The target is a type II toxin-antitoxin system HicA family toxin.

Target sequence: MRRHSSTGLGELRDVRPEEAIRAFIRAGGIMRAGKGSHVNIQMPNGQSVTLVRSRADVKIGLLKDMLKRAGISQEEFLRHLGRRR

Starting minibinder: MSAREFYEILRRYVRLIERAESEAELNAISDRFVDEIQRAQSKMPPEYRRAFREVAREFYEHYFDVWDRIERRAA

The predicted pose of the binder on its target:
Amino acid sequence: MRRHSSTGLGELRDVRPEEAIRAFIRAGGIMRAGKGSHVNIQMPNGQSVTLVRSRADVKIGLLKDMLKRAGISQEEFLRHLGRRR
Amino acid sequence: MSAREFYEILRRYVRLIERAESEAELNAISDRFVDEIQRAQSKMPPEYRRAFREVAREFYEHYFDVWDRIERRAA
Repeated sequence: MRRHSSTGLGELRDVRPEEAIRAFIRAGGIMRAGKGSHVNIQMPNGQSVTLVRSRADVKIGLLKDMLKRAGISQEEFLRHLGRRR
Repeated sequence: MSAREFYEILRRYVRLIERAESEAELNAISDRFVDEIQRAQSKMPPEYRRAFREVAREFYEHYFDVWDRIERRAA
């Protein structure tokens, strides 16, 4: 049983903030630096996502919420991360 | 007005960020890029949206190259 590699959610693990930011920009986002280490990315659907530029990985639940808000499928996002074809 | 303005803004701001030596400096320049490129877009019909997005995407690839360099120096 190959439980880790078959879920897709495991492939959203270990995403650093800058990787997520790059993927959102590749999906059409426009980035502005916010106060402190905050980054706001306005997506083509008019919604925005906010990330904090830190060394800590972005929590999977937060990523899923951001994808939903941005109107981006997990498969599309994984492609922009370079983790899918 | 034409999509040329977008590419002229791109060239100018890529040169500016290549000299940035801190994250704060890089982000200040990047925010000015966004202000200028969105101002240029607001003067154009919506069909120029593709050129706008191409230019923005190219700028951010340079942005992250510079950001990675600054991060490595701070390490």

All structures and binding effects here, however plausible, are computed predictions rather than measurements.

Round 1 tried Asp31Leu on the binder's second helix, where the aspartate hydrogen-bonded to the backbone of target Ala33. Predicted target engagement fell relative to the starting design, which remained the current lead. The variant could not be placed reliably on the target, perhaps because leucine's side chain cannot make that bond.

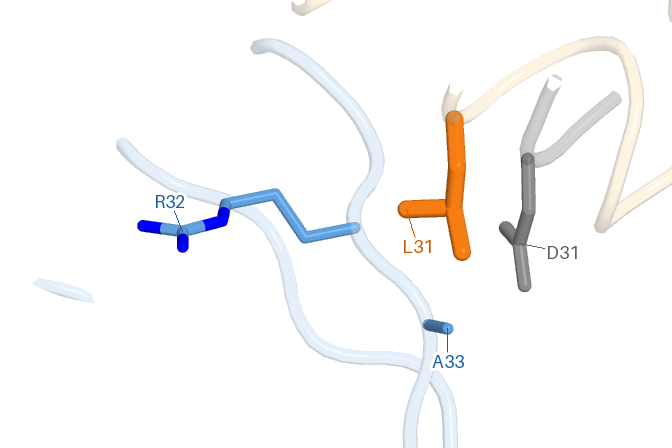
Asp31Leu near target Arg32 and Ala33, with the old side chain in gray, the new one in orange and target residues in blue. Throughout, dashed lines are the polar contacts of just the one model drawn; some don't hold up in repeat predictions, and the text doesn't count them.

Round 2 made Leu10Met in the first helix, at a position with no lasting target contact. With this mutation, modelled binding appeared greatly enhanced, and the variant became the current lead. Methionine made no lasting contact either, but binder Asp31 now rested against target Arg32 and hydrogen-bonded to the backbone of target Gly34. The effect may have been indirect, through the way the binder's helices settled together.

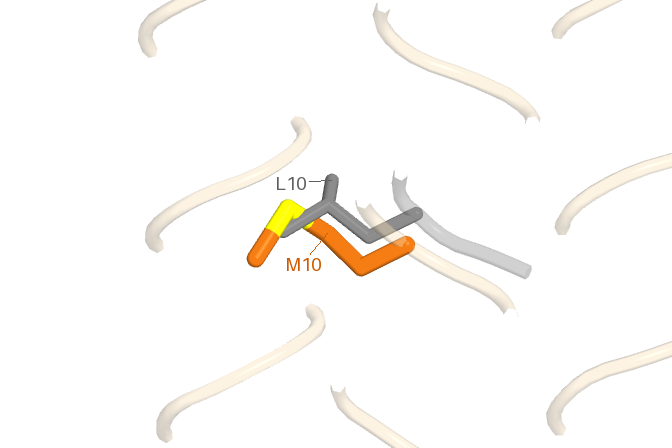
Leu10Met, with no target residue close enough to draw.

Round 3 tested Asn27Arg + Ala40Val in the second helix. Asn27 lay against target Ala33, while Ala40 had no regular partner on the target. The predicted interaction was much weaker than the current lead's. Arg27 bonded to the backbone of target Gly36 but sat near target Arg53, and binder Asp31 lost its two recent contacts. Repulsion between the arginines is a plausible cause, though Val40, still without a partner, cannot be excluded.

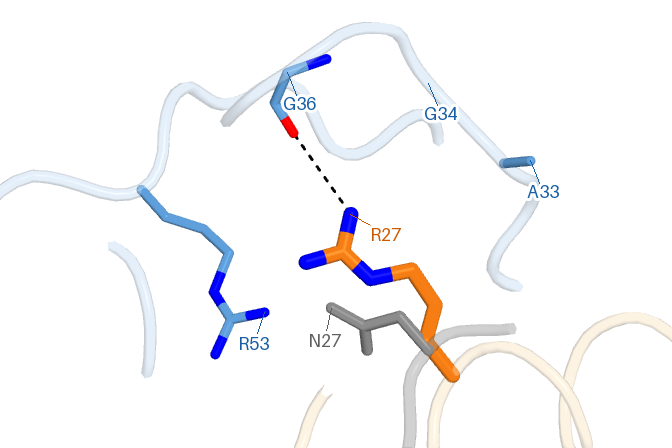
Asn27Arg with target Ala33, Gly34, Gly36 and Arg53.

Round 4 introduced Pro45Gly + Arg53Leu. Pro45 sat in a loop without steady target contact, and the binder's Arg53, in the third helix, grazed target Pro44. The modelled complex suggested much looser binding. Leu53 settled against target Gly28 and Ile30, which does not explain the decline. Gly45 gained no contact and may have made the loop too flexible.

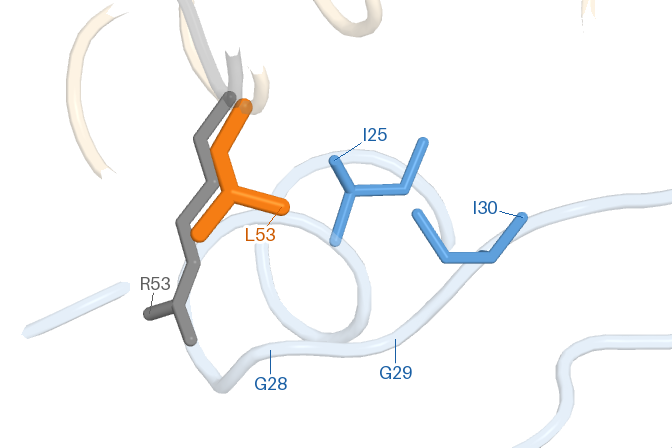
Arg53Leu with target Ile25, Gly28, Gly29 and Ile30, the old binder overlaid on the new pose.

Round 5 brought Ser30Glu to a second-helix residue that just brushed target Met31. The prediction marked it as strongly affinity-reducing, and no dependable bound arrangement emerged. A longer, charged side chain probably fits poorly beside the nonpolar methionine.

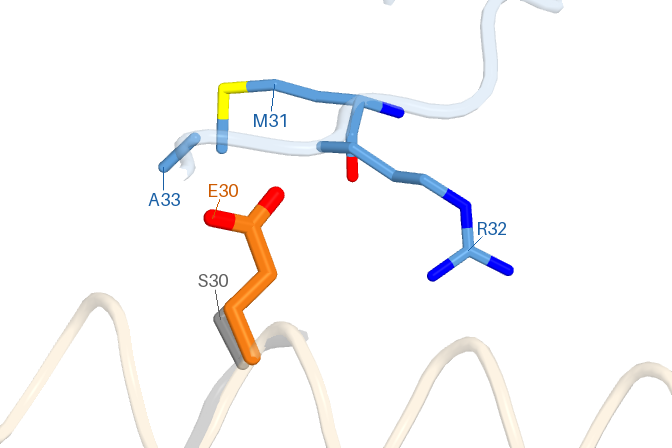
Ser30Glu overlaid on the earlier design's pose, with target Met31, Arg32 and Ala33.

Round 6 tried Phe64Asp in the third helix, where the ring nestled against target Ile21, Arg22 and Ile25. The interface was expected to become much weaker, and the binder's placement was uncertain. Aspartate likely removed hydrophobic packing while putting a charge beside two isoleucines, a cost that the nearby arginine apparently could not offset.

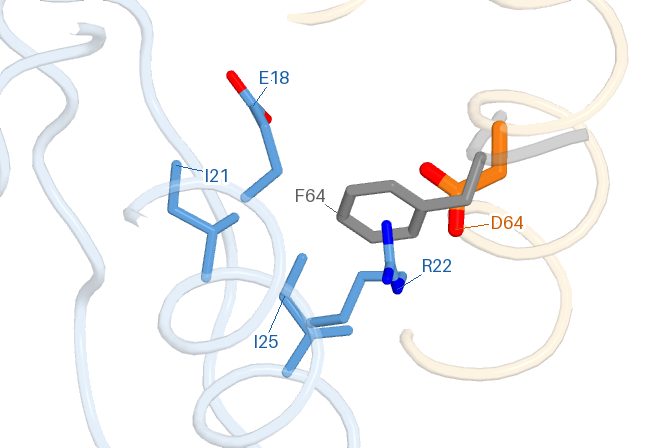
Phe64Asp with target Glu18, Ile21, Arg22 and Ile25.

Round 7 combined Ala56Leu + Tyr60Ala. Ala56 skimmed target Ile30, while Tyr60 covered target Ile25, Ile30 and Met31 and hydrogen-bonded to the Met31 backbone. Computed engagement dropped far below the current lead's. Both new side chains made only glancing contact, binder Asp31 lost its links to target Arg32 and Gly34, and binder Glu61 switched its salt bridge from target Arg26 to Arg22. Losing the ring probably left the hydrophobic patch underfilled, although Leu56 may also have hurt.

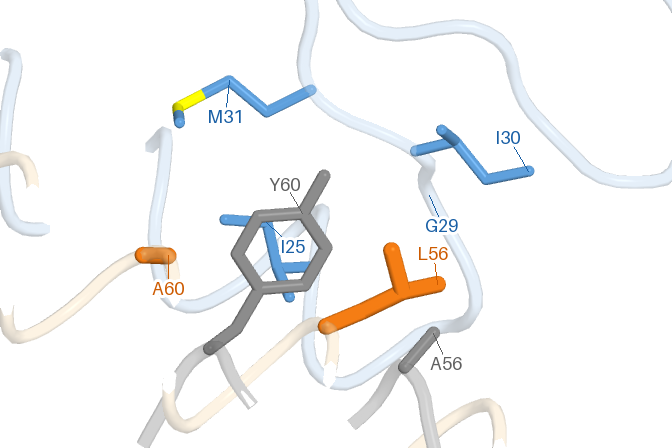
Ala56Leu + Tyr60Ala with target Ile25, Gly29, Ile30 and Met31.

Round 8 made Tyr63Asp, replacing a residue that leaned on target Met31 and hydrogen-bonded to target Arg53. In its presence, predicted binding appeared sharply diminished, with no trustworthy model of the complex. Aspartate could in principle pair with arginine, but it probably lacked both the reach and the nonpolar surface of tyrosine.

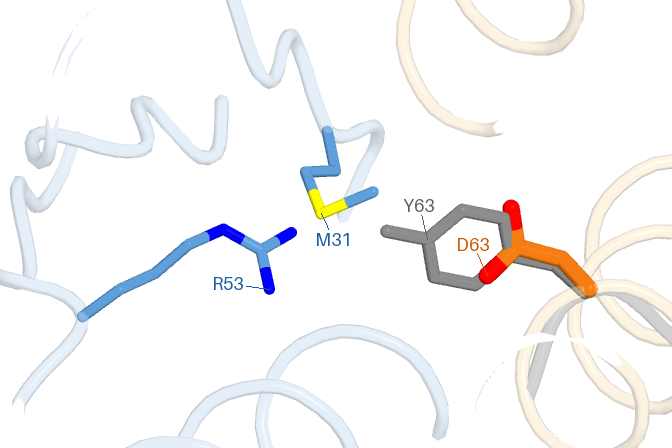
Tyr63Asp overlaid on the earlier design's pose, with target Met31 and Arg53.

Round 9 tested Asp31Asn. The aspartate touched target Arg32 and bonded to the backbone of target Ala33 and Gly34. Carrying asparagine, the binder formed a stronger predicted interaction and became the current lead, with Leu10Met retained. Asn31 kept only the Ala33 bond, and binder Glu61 lost its salt bridge to target Arg26, so the contacts alone do not explain the gain. A neutral amide may be cheaper to pull out of water than a carboxylate while still, unlike leucine, bonding to backbone.

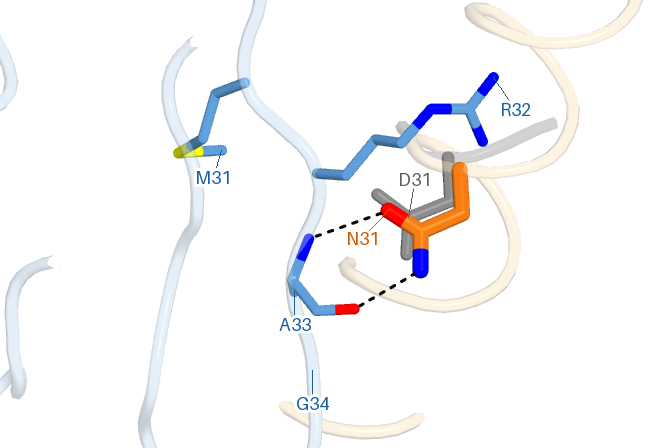
Asp31Asn with target Met31, Arg32, Ala33 and Gly34.

Round 10 paired Val34Gln + Phe64Tyr. Val34 sat against target Ile30 and Arg32, and Phe64 against target Ile21, Arg22 and Ile25. The model pointed to far looser binding. Gln34 kept only Ile30, and binder Gln38 lost its bond to target Arg32. Tyr64 hydrogen-bonded to target Glu18 and Arg53 but left both isoleucines. Added polarity at either position may have cost more in packing than the new bonds returned.

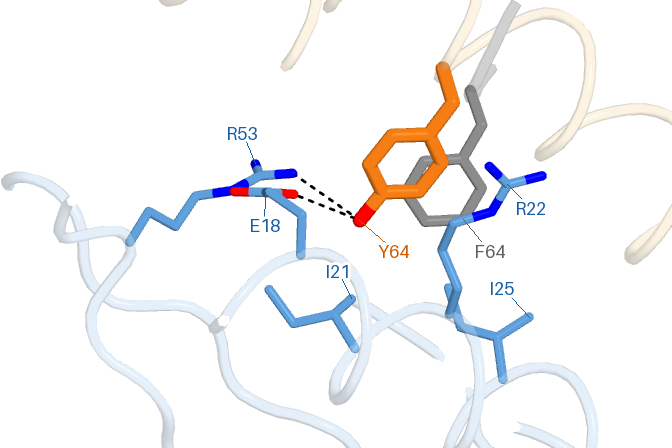
Phe64Tyr with target Glu18, Ile21, Arg22, Ile25 and Arg53.

Round 11 tried Gln38Phe, where the glutamine hydrogen-bonded to target Arg32. It was computed to be roughly affinity-neutral and was not kept. Phe38 lay against target Ile30 instead, apparently trading a polar contact for a hydrophobic one of similar worth.

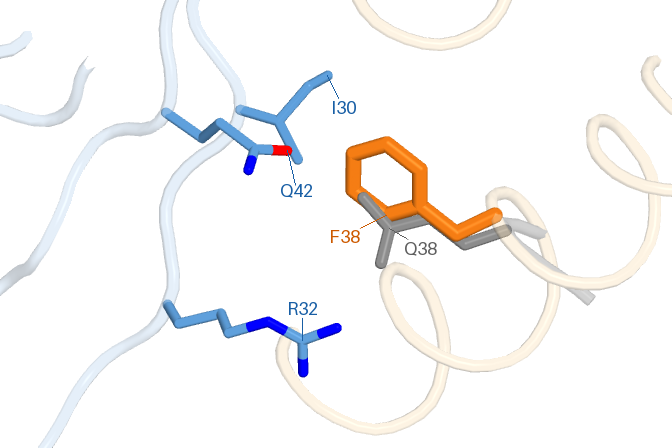
Gln38Phe with target Ile30, Arg32 and Gln42.

Round 12 introduced Trp67Arg at a third-helix position resting on target Glu18 and Arg53. The interface was predicted to weaken. Arg67 formed a salt bridge with Glu18 but came close to the positive charges of target Arg22 and Arg53. Binder Tyr63 lost its hydrogen bond, and binder Phe64 slipped off target Ile21. Repulsion and lost aromatic packing may have outweighed the gains, which included salt bridges from binder Glu23 and Glu71 to target Arg53.

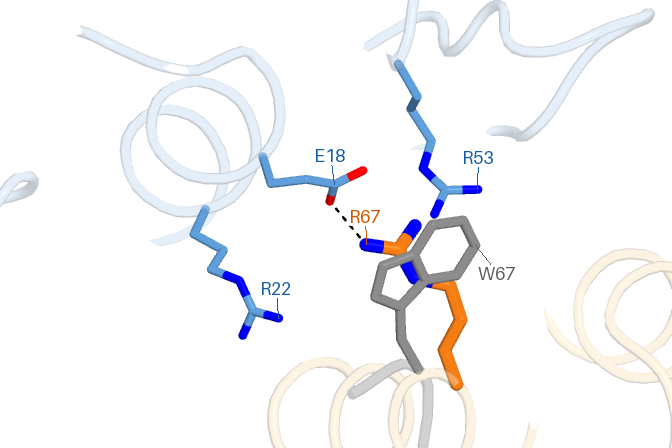
Trp67Arg with target Glu18, Arg22 and Arg53.

Round 13 made Ala56Gln, where the alanine lightly touched target Ile30. Modelled engagement was greatly reduced. Gln56 made no firmer contact, while binder Val34 and Tyr60 came off target Ile30 and binder Phe64 came off target Ile25. A larger residue here may disturb its neighbours' packing, which would also fit the earlier variant carrying Leu56.

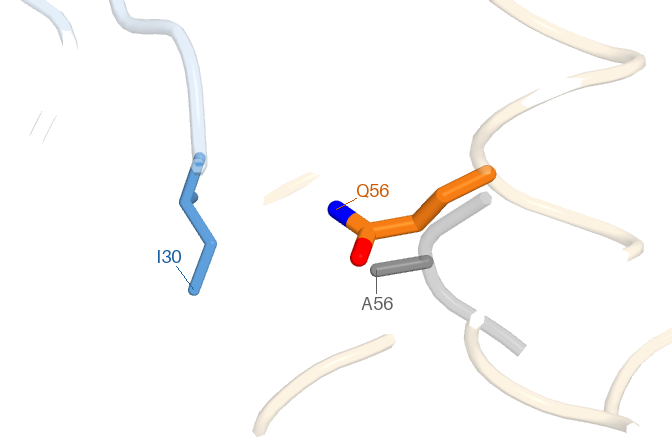
Ala56Gln with target Ile30.

Round 14 tested Asn27Tyr + Tyr60Leu. Asn27 touched target Ala33, and Tyr60 spanned target Ile25, Ile30 and Met31, bonding to the Met31 backbone. With both mutations, computed binding appeared much diminished. Tyr27 spread along target residues Ala33 to Gly36, and Leu60 met target Ile21, Arg22, Ile25 and Met31. However, the binder shifted, its Tyr63 losing the bond to target Arg53 and its Phe64 leaving target Ile25. Either mutation could have drawn it out of a better fit.

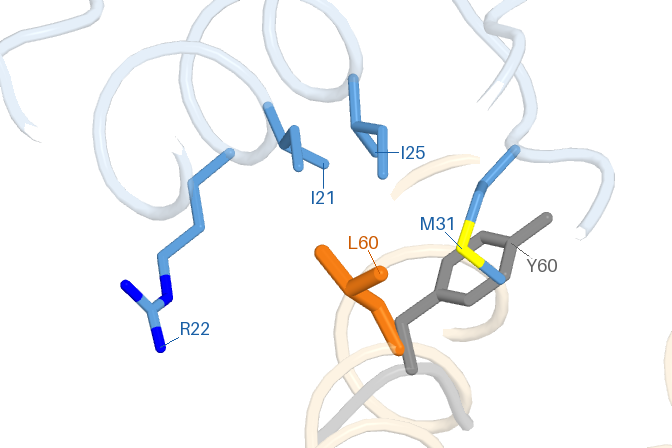
Tyr60Leu with target Ile21, Arg22, Ile25 and Met31, the old binder overlaid on the new pose.

Round 15 combined Tyr60Phe + Trp67Tyr. Tyr60 held the same hydrophobic patch and backbone bond, while Trp67 lay against target Glu18 and Arg53. The predicted interaction was stronger, and this variant became the current lead. Phe60 kept target Ile25 and Met31 without the hydrogen bond, and Tyr67 kept both of tryptophan's partners. Binder Glu61 regained its salt bridge to target Arg26, though binder Phe64 lost target Ile21. The ring at position 60 seems to matter more than its hydroxyl, but neither mutation can be credited alone.

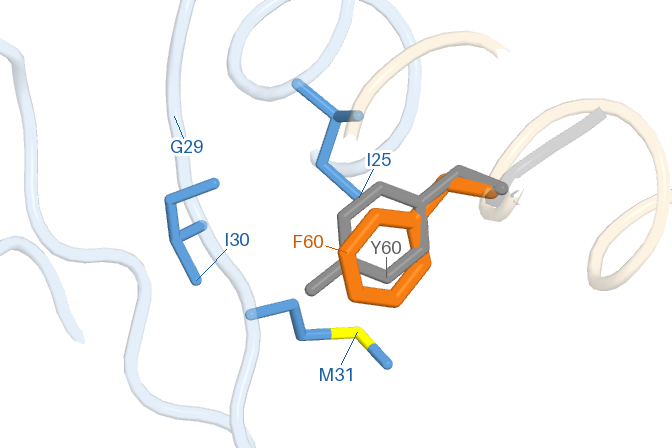
Tyr60Phe with target Ile25, Gly29, Ile30 and Met31.

Round 16 tried Phe52Tyr on a third-helix ring that contacted target Ile30. The modelled complex suggested essentially unchanged binding, so the current lead stayed. Tyr52 still met Ile30, as binder Ala56 and Phe60 now did too. Either ring probably serves the same purpose here.

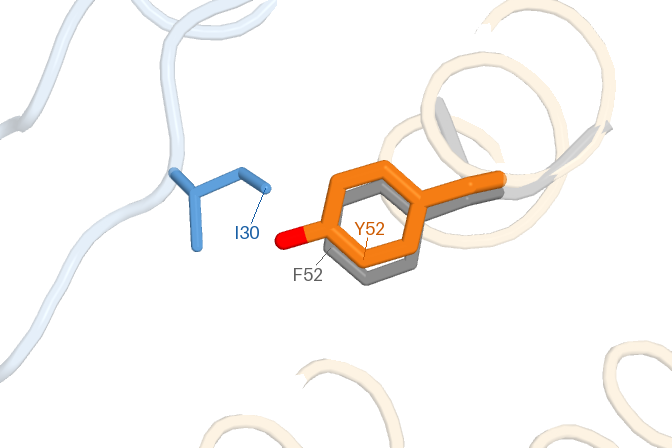
Phe52Tyr with target Ile30.

Round 17 made Arg57Ala, shortening a side chain that ran alongside target Arg26. The mutation was predicted to be about neutral for affinity and was not carried forward. Ala57 had no lasting target contact, suggesting that the pairing of two like-charged arginines had contributed little overall.

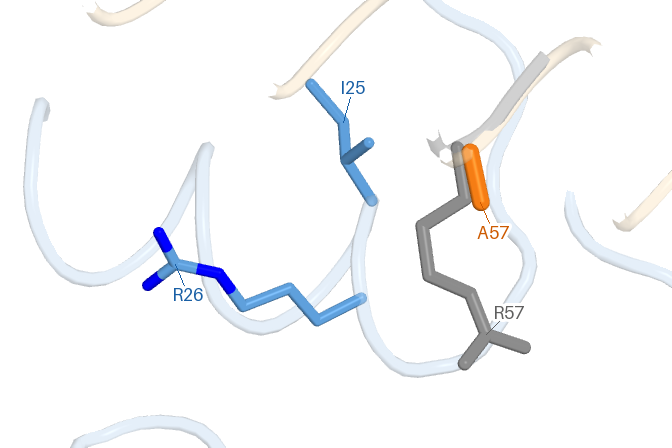
Arg57Ala with target Ile25 and Arg26.

Round 18 tested Asn31Asp + Phe60Ile. Asn31 bonded to the backbone of target Ala33, and Phe60 covered target Ile25 and Met31. The interface was expected to become far weaker, and no reliable bound structure emerged. Restoring aspartate undid an earlier improvement, and branched isoleucine may be a poor substitute for a flat ring, though their shares cannot be separated.

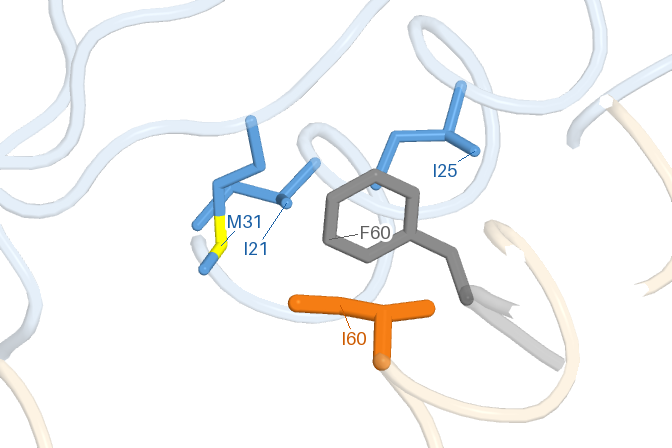
Phe60Ile with target Ile21, Ile25 and Met31.

The best design came from round 15 and carried Leu10Met + Asp31Asn + Tyr60Phe + Trp67Tyr. It was predicted to bind far better than the starting design, with a confidently modelled interface.

Final sequence: MSAREFYEIMRRYVRLIERAESEAELNAISNRFVDEIQRAQSKMPPEYRRAFREVAREFFEHYFDVYDRIERRAA

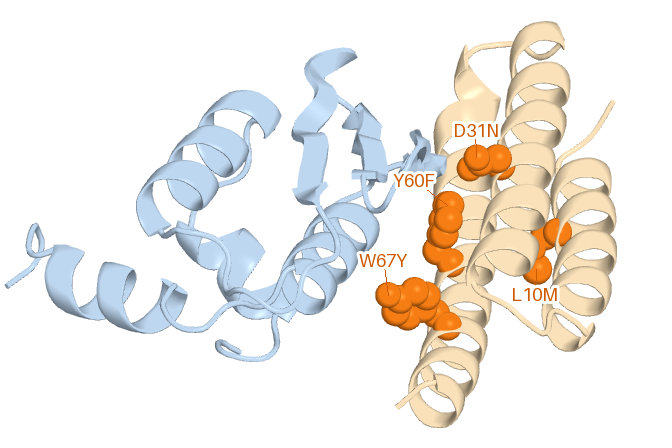
The whole final complex, with the target in pale blue, the binder in pale orange and side chains that differ from the start as orange spheres.

Against this target, the predictions favor a binder that covers the hydrophobic patch of target Ile25, Ile30 and Met31, here with Val34 and aromatic rings at positions 52, 60, 63 and 64. Another ring at binder position 67 suits target Glu18 and Arg53. Around that core, they favor a neutral asparagine at binder position 31 for the target backbone, while binder Asp35, Glu61 and Asp68 pair with target Arg32, Arg26 and Arg22, respectively, although those acids were never varied. Within the binder, methionine at 10 appeared to help indirectly, and positions 38, 52 and 57 tolerated the changes tried.

The predictions argue against negative charge at binder positions 30, 63 and 64, arginine at 67, leucine at 31 and extra bulk at 56. Less firmly, since the evidence came from paired mutations, they also disfavor large residues at 27 and giving up the ring at 60.